Engineer: Which surface of the target does this nanobody cover?

Analyst: It lies along a strand of an acylphosphatase from the PVC group of bacteria, and over the helical stretch beside it. All the structures and outcomes here are computed predictions, so real binding may differ.

Engineer: The target sequence is: MNLTRQQVRVRYTGDVQGVGFRYTVRKLATPLGVTGGVENLLDGSVQMVAEATPDTLRLLLTQIHASRLGAHIADEQIAWGPAQGLAGFYYR

The starting binder is: QLQLVESGGGLVQAGGSLRLSCTASGSTGIMGWFRQGPGKEREFVAQITLSGSETYYADSVKGRFTISRDNAKNTLYLQMNSLKSEDTAVYYCAAKRYDGSGVWVWGKGTRVTVSS

Modelled complex:
Amino acid sequence: MNLTRQQVRVRYTGDVQGVGFRYTVRKLATPLGVTGGVENLLDGSVQMVAEATPDTLRLLLTQIHASRLGAHIADEQIAWGPAQGLAGFYYR
Amino acid sequence: QLQLVESGGGLVQAGGSLRLSCTASGSTGIMGWFRQGPGKEREFVAQITLSGSETYYADSVKGRFTISRDNAKNTLYLQMNSLKSEDTAVYYCAAKRYDGSGVWVWGKGTRVTVSS
Repeated sequence: MNLTRQQVRVRYTGDVQGVGFRYTVRKLATPLGVTGGVENLLDGSVQMVAEATPDTLRLLLTQIHASRLGAHIADEQIAWGPAQGLAGFYYR
Repeated sequence: QLQLVESGGGLVQAGGSLRLSCTASGSTGIMGWFRQGPGKEREFVAQITLSGSETYYADSVKGRFTISRDNAKNTLYLQMNSLKSEDTAVYYCAAKRYDGSGVWVWGKGTRVTVSS
């Protein structure tokens, strides 16, 4: 069991902008105590940066695919790394 | 037009194993397996990203089923171990087009029957 916070950076492709992606991710992340944020990128993708324990991050990733967003996601690209101490959960 | 062809279904005794395959006719993003048991709605089983770096499983199959893909062959696999009667279903391959909207394209299914 790893209780150390980590960071995951995820780029979602598909029909992901303009579909409530950022709002939905914030609603899923906040109750889990996940910090970081989500933003639209200029190439039409959505990027999430999230920090929590690995088990919490895996739960969030699962919940995103299980939500209504799953029908909009064609693929995801993910990188794991050390937490940087992000606070709150932003979106822009 | 993306098409998906499943194979590998059959009759197996409880505790046994099967390996399902699915060949895609074109470029895909996320691929996955769903199943529909007798009298039930179609349910998610597992999915895997294009790179293979991330896999997701339904709780009912975790530790028993393994999803994988071979992109050189455009083929998706499901290794099913420790099969139970509850795993009896038609198993559907599903894929998202690489440049598409994230909507699933479905195969025709392959039947798995687990007898006790």

Numbering runs sequentially along each chain, with no antibody scheme. Each candidate mutates the template, the best binder so far. What does arginine in place of Leu50, in CDR2, do?

Analyst: Predicted binding is stronger, and this becomes the template. Both residues hydrogen-bond through their backbone to the target's Asp75. The added positive charge may suit that acidic neighbour, though no salt bridge appears.

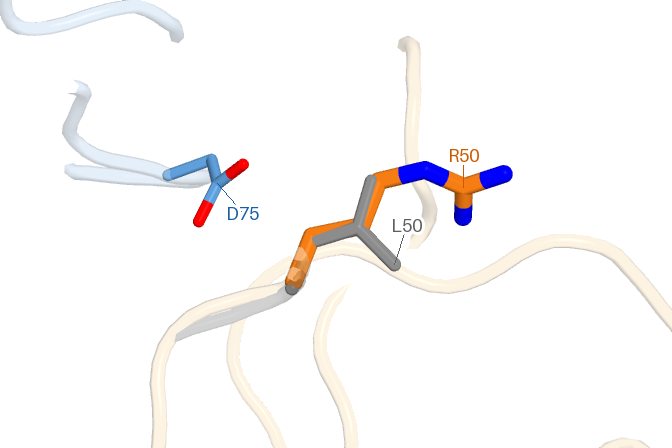
Arginine in place of Leu50 beside target Asp75, with the old side chain gray, the new one orange and the target blue. Dashes in these pictures mark polar contacts in a single prediction; the text goes by what most predictions agree on, which may be fewer bonds.

Engineer: And serine in place of Thr49, next door?

Analyst: That is a large predicted loss, so threonine stays. It rests against Glu76 on the target strand, whereas serine here only grazes Asp75 and Glu76. A backbone hydrogen bond between binder Ser101 and target Asp15 also disappears, suggesting a wider shift in this template.

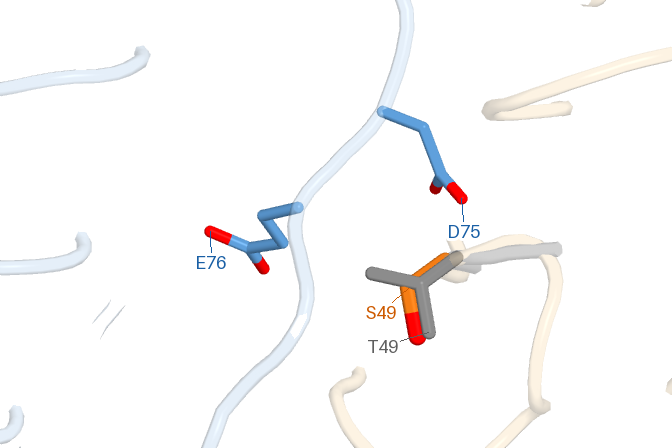
Serine in place of Thr49, with target Asp75 and Glu76.

Engineer: What about leucine in place of Arg97, in CDR3?

Analyst: Predicted binding is much weaker, and the template stands. Either residue hardly reaches the target's Ala74. Binder Ser101 again loses its bond to target Asp15, but the local contacts don't explain the drop.

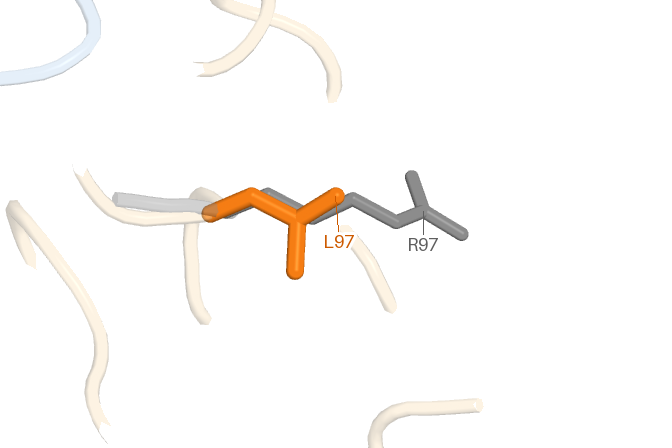
Leucine in place of Arg97, with no target residue near enough to draw.

Engineer: How does leucine fare in place of Tyr56, at the far end of CDR2?

Analyst: It is predicted to be very damaging and is dropped. Tyrosine spans the target's helix residues Leu61, Thr62 and His65, and both touches and hydrogen-bonds to Glu76 on the strand. Leucine retains only Thr62 and His65. The bonds from binder Glu54 to target Trp80 and binder Ser101 to target Asp15 also go.

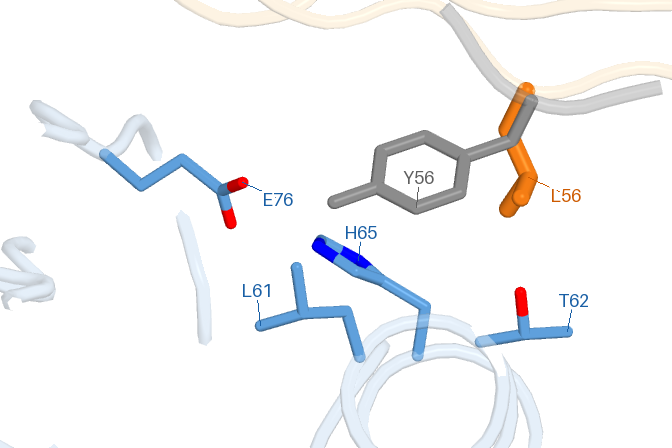
Leucine in place of Tyr56, with target Leu61, Thr62, His65 and Glu76.

Engineer: Lysine in place of Thr49?

Analyst: Predicted binding is sharply reduced, so nothing is carried forward. Threonine sits against the target's Glu76, while this candidate cannot be placed reliably. Lysine may be too long for the space, despite its complementary charge.

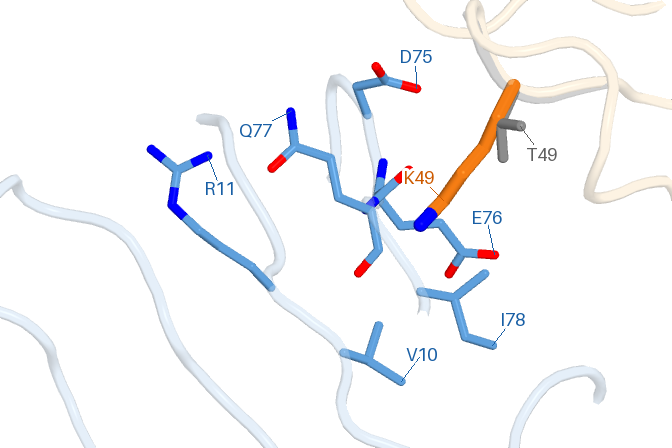
Lysine in place of Thr49, laid onto the template's pose, with target Val10, Arg11 and Asp75 through Ile78.

Engineer: What happens with glycine in place of Glu54, in CDR2?

Analyst: It brings a predicted gain and becomes the template. Glutamate leans on the target's Ile78 and hydrogen-bonds to Trp80, while glycine merely brushes Ile78. However, binder Ser53 now settles against Ile78 and bonds to its backbone, perhaps because glycine frees the loop. The bond from binder Ser101 to target Asp15 is lost here too, so it seems dispensable.

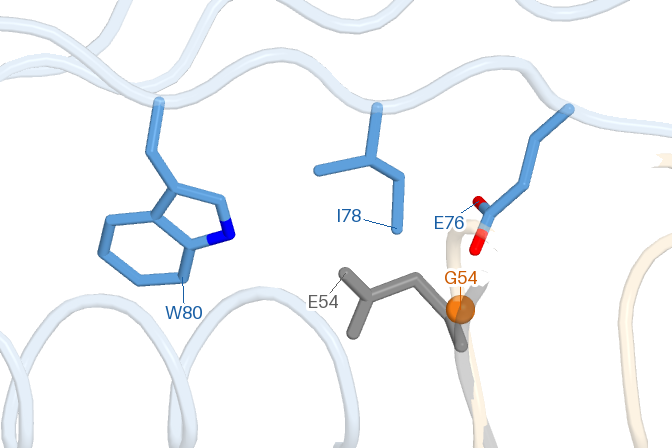
Glycine in place of Glu54, with target Glu76, Ile78 and Trp80.

Engineer: And phenylalanine in place of Gly102, in CDR3?

Analyst: Predicted binding is far weaker, and glycine stays. It skims the target from Gly70 to Ala74, and with phenylalanine no dependable arrangement emerges. A ring probably fits poorly so near that surface.

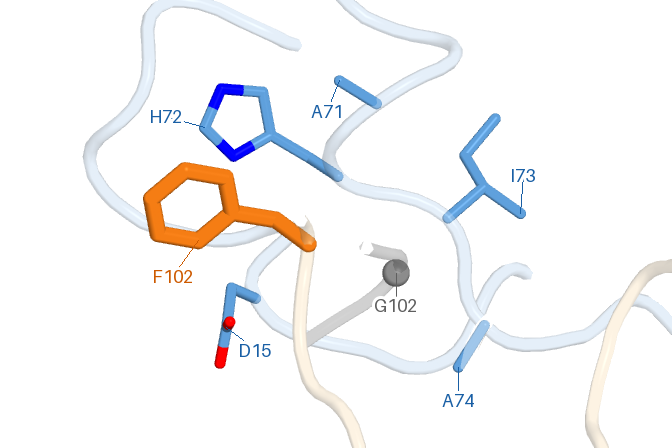
Phenylalanine in place of Gly102, with target Asp15 and Ala71 through Ala74.

Engineer: Tryptophan in place of the neighbouring Val103?

Analyst: The predicted loss is large, leaving the template as it is. Valine lightly touches Ala71 in a helical turn of the target. The candidate's position is uncertain, so crowding by tryptophan is only an inference.

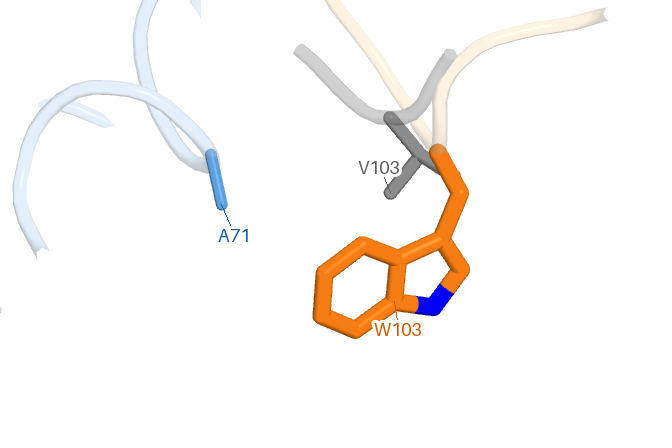
Tryptophan in place of Val103, laid onto the template's pose, with target Ala71.

Engineer: What about leucine in place of Ser51, in CDR2?

Analyst: Predicted binding is greatly reduced, so serine remains. It just reaches the target's Glu76 and Gln77, and leucine yields no trustworthy complex. A larger, greasy side chain may suit this polar stretch badly.

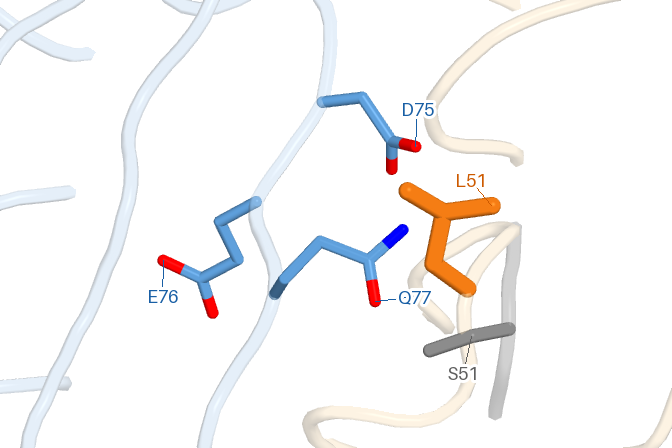
Leucine in place of Ser51, laid onto the template's pose, with target Asp75, Glu76 and Gln77.

Engineer: Aspartate in place of Ser53, in the same loop?

Analyst: Predicted binding is essentially unchanged, and the template keeps serine. Both small polar residues lie against the target's Ile78 and hydrogen-bond to its backbone, which probably explains the tie.

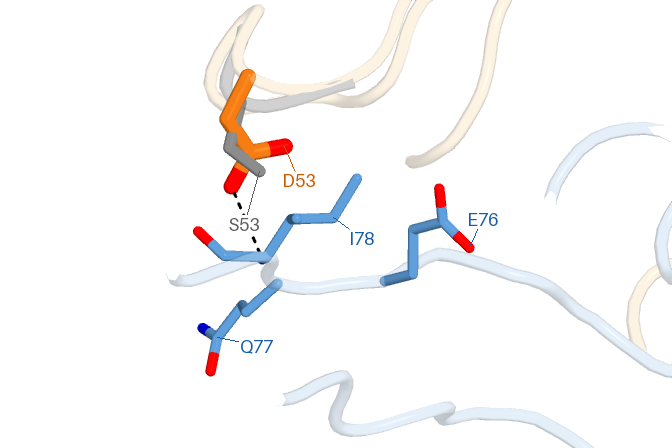
Aspartate in place of Ser53, with target Glu76, Gln77 and Ile78.

Engineer: How does leucine in place of Tyr56 do now that the template carries Gly54?

Analyst: Again predicted binding is much weaker, and tyrosine stays. Leucine touches the target's Leu61 and His65 but gives up Thr62 and all contact with Glu76. Binder Ile30 now reaches that glutamate, without making up the difference.

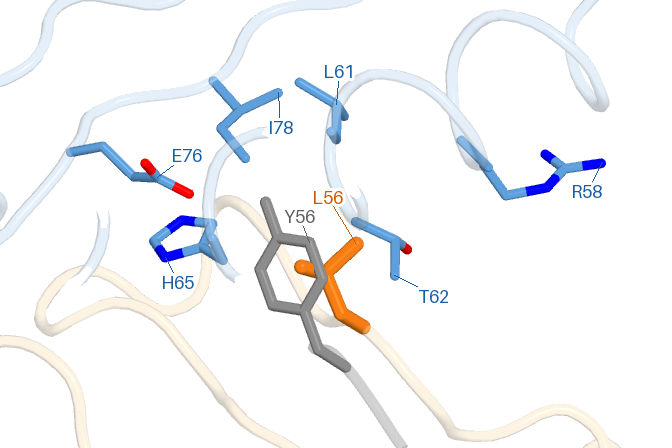
Leucine in place of Tyr56, with target Arg58, Leu61, Thr62, His65, Glu76 and Ile78.

Engineer: And methionine in place of Tyr56?

Analyst: That is a predicted loss and is not kept. Methionine preserves the contacts with the target's Leu61, Thr62 and His65, but neither touches nor bonds to Glu76. Covering the helix seems to be only part of tyrosine's job.

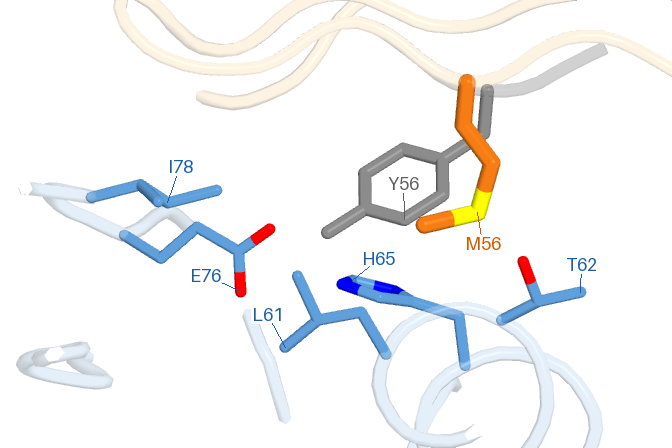
Methionine in place of Tyr56, with target Leu61, Thr62, His65, Glu76 and Ile78.

Engineer: Isoleucine in place of Val103?

Analyst: It is predicted to be tolerated, with no clear gain, so valine remains. Each only grazes the target's Ala71. The position apparently accepts a slightly larger branched residue, though not tryptophan's bulk.

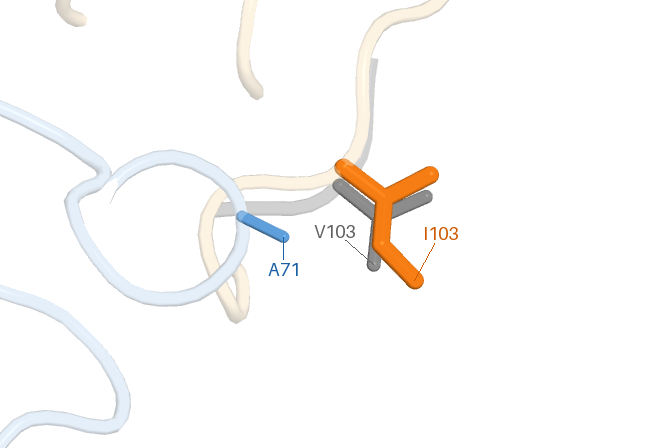
Isoleucine in place of Val103, with target Ala71.

Engineer: What does serine in place of Thr49 do on the current template?

Analyst: Predicted binding is improved, and this becomes the template. Serine now holds threonine's contact with the target's Glu76, which it largely lost before. The two serine candidates differ only at binder position 54, so the reversal depends on Gly54, possibly through a change in how CDR2 sits.

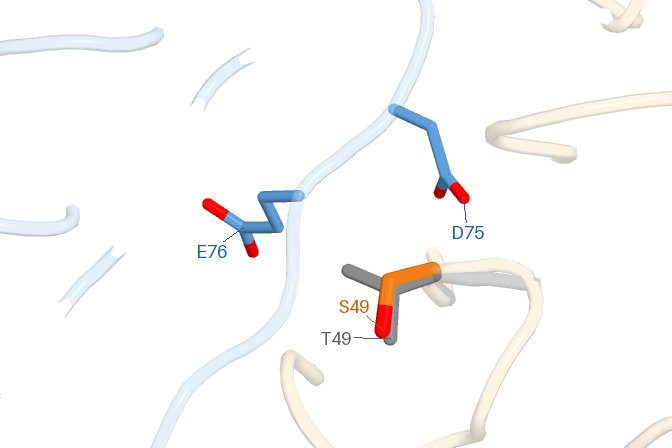
Serine in place of Thr49, with target Asp75 and Glu76.

Engineer: What about tyrosine in place of Gly102?

Analyst: It is predicted to be highly damaging, and glycine is retained. Where glycine skims the target's Gly70 to Ala74, tyrosine presses on Asp15 and His72 and hydrogen-bonds to Asp15. Those contacts don't explain the loss. As with phenylalanine, the loop may need glycine's small size or flexibility.

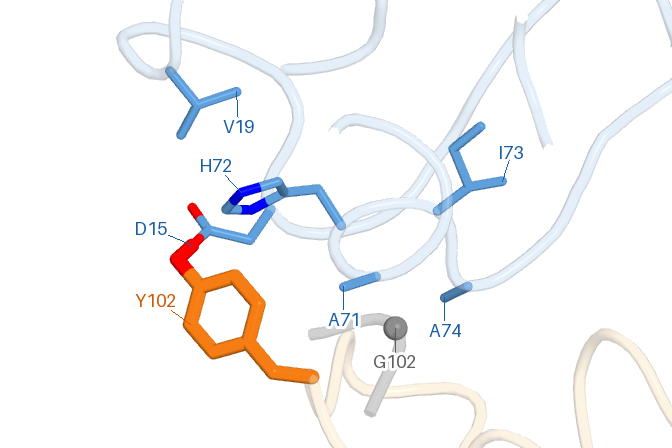
Tyrosine in place of Gly102, with target Asp15, Val19 and Ala71 through Ala74.

Engineer: Leucine in place of Lys96, near the start of CDR3?

Analyst: Predicted binding is far weaker, so lysine stays. It hydrogen-bonds to the target backbone at Gly70 and Ile73 and lies against Ala74. The leucine candidate has no reliable placement, plausibly because its side chain cannot donate those bonds.

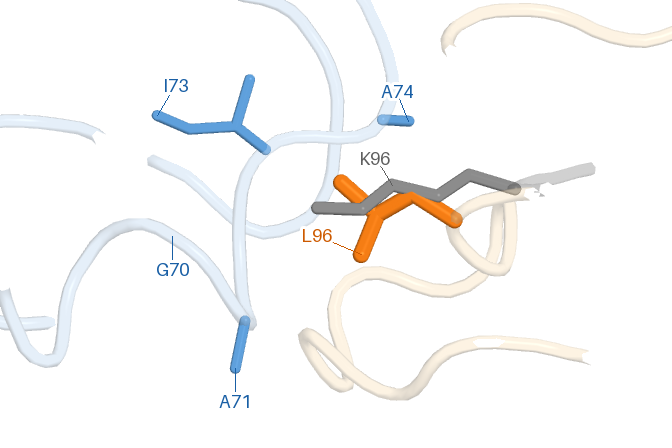
Leucine in place of Lys96, laid onto the template's pose, with target Gly70, Ala71, Ile73 and Ala74.

Engineer: And serine in place of Ile30, in CDR1?

Analyst: A large predicted loss follows, and the template holds. Serine keeps the backbone-to-backbone bond with the target's Ala74 and adds a hydrogen bond to Asp75, but loses isoleucine's packing against both. That nonpolar cover seems worth more than the new bond.

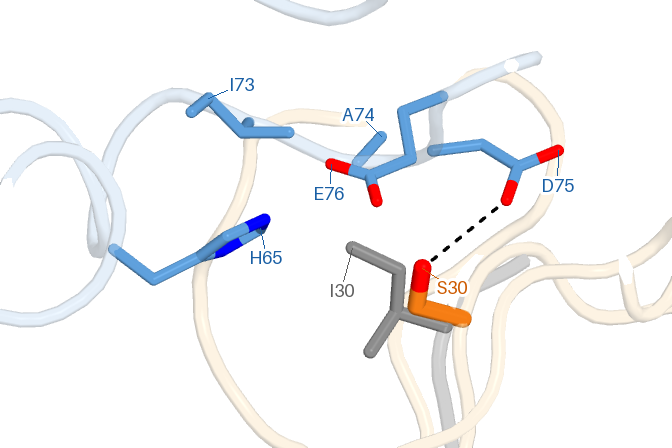
Serine in place of Ile30, with target His65 and Ile73 through Glu76.

Engineer: How about arginine in place of Tyr56?

Analyst: Predicted binding is reduced, and tyrosine is kept. Of tyrosine's partners on the target, arginine retains only His65. It makes no salt bridge with target Glu76, which binder Ile30 now touches. A positive charge apparently cannot replace the ring and hydroxyl.

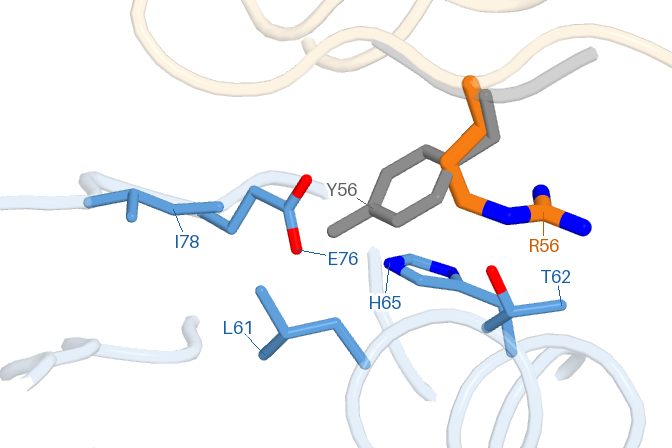
Arginine in place of Tyr56, with target Leu61, Thr62, His65, Glu76 and Ile78.

Engineer: Glycine in place of Ser101, in CDR3?

Analyst: Predicted binding is about the same, so serine stays. It only brushes the target's Asp15 and Ala71 through Ile73, and glycine does likewise, also grazing Gly14. The side chain seems to contribute little.

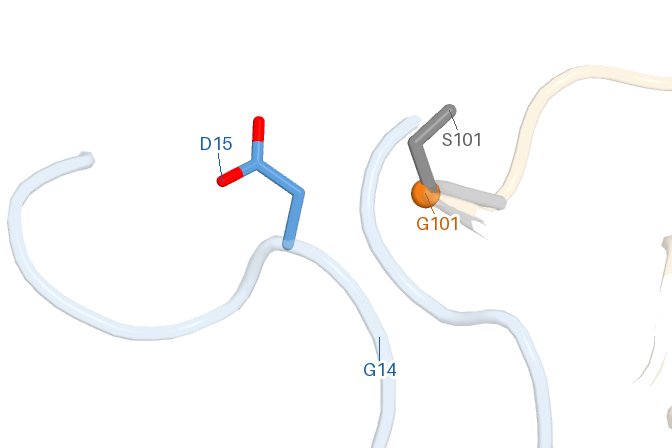
Glycine in place of Ser101, with target Gly14 and Asp15.

Engineer: Which design comes out best overall?

Analyst: The one with arginine in place of Leu50, glycine in place of Glu54 and serine in place of Thr49. Its predicted binding is far stronger than the starting binder's, and its interface is confidently modelled.

Its sequence is: QLQLVESGGGLVQAGGSLRLSCTASGSTGIMGWFRQGPGKEREFVAQISRSGSGTYYADSVKGRFTISRDNAKNTLYLQMNSLKSEDTAVYYCAAKRYDGSGVWVWGKGTRVTVSS

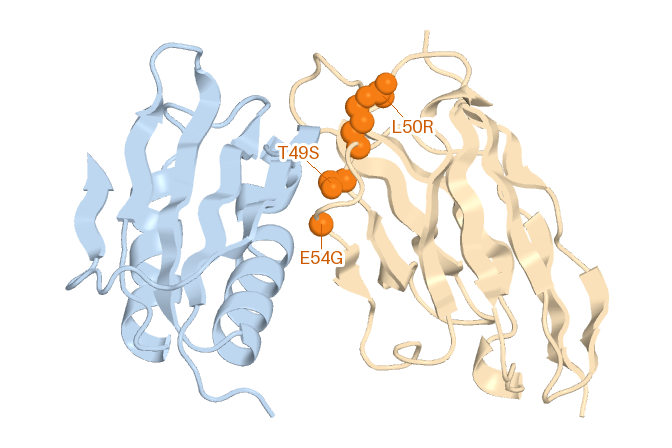
The whole final complex, with the target pale blue, the binder pale orange and the side chains that differ from the start as orange spheres.

Engineer: So what does this target want from a binder?

Analyst: The predictions favor a binder that follows the target strand from Ala74 to Ile78 while holding the adjacent helix. Binder Ile30 supplies backbone pairing and nonpolar packing, Lys96 donates hydrogen bonds to the target backbone, and Tyr56 bridges helix and strand with its ring and hydroxyl. Binder Gln47 bonds to target His65, though no candidate tests it.

In the binder's CDR2, they favor arginine at 50, a small polar residue at 53 and glycine at 54, with serine at 49 advantageous only alongside that glycine. They disfavor lysine at 49, leucine at 51 or 97, aromatic rings at 102 and tryptophan at 103, as well as replacements that give up the contacts of Ile30, Tyr56 or Lys96.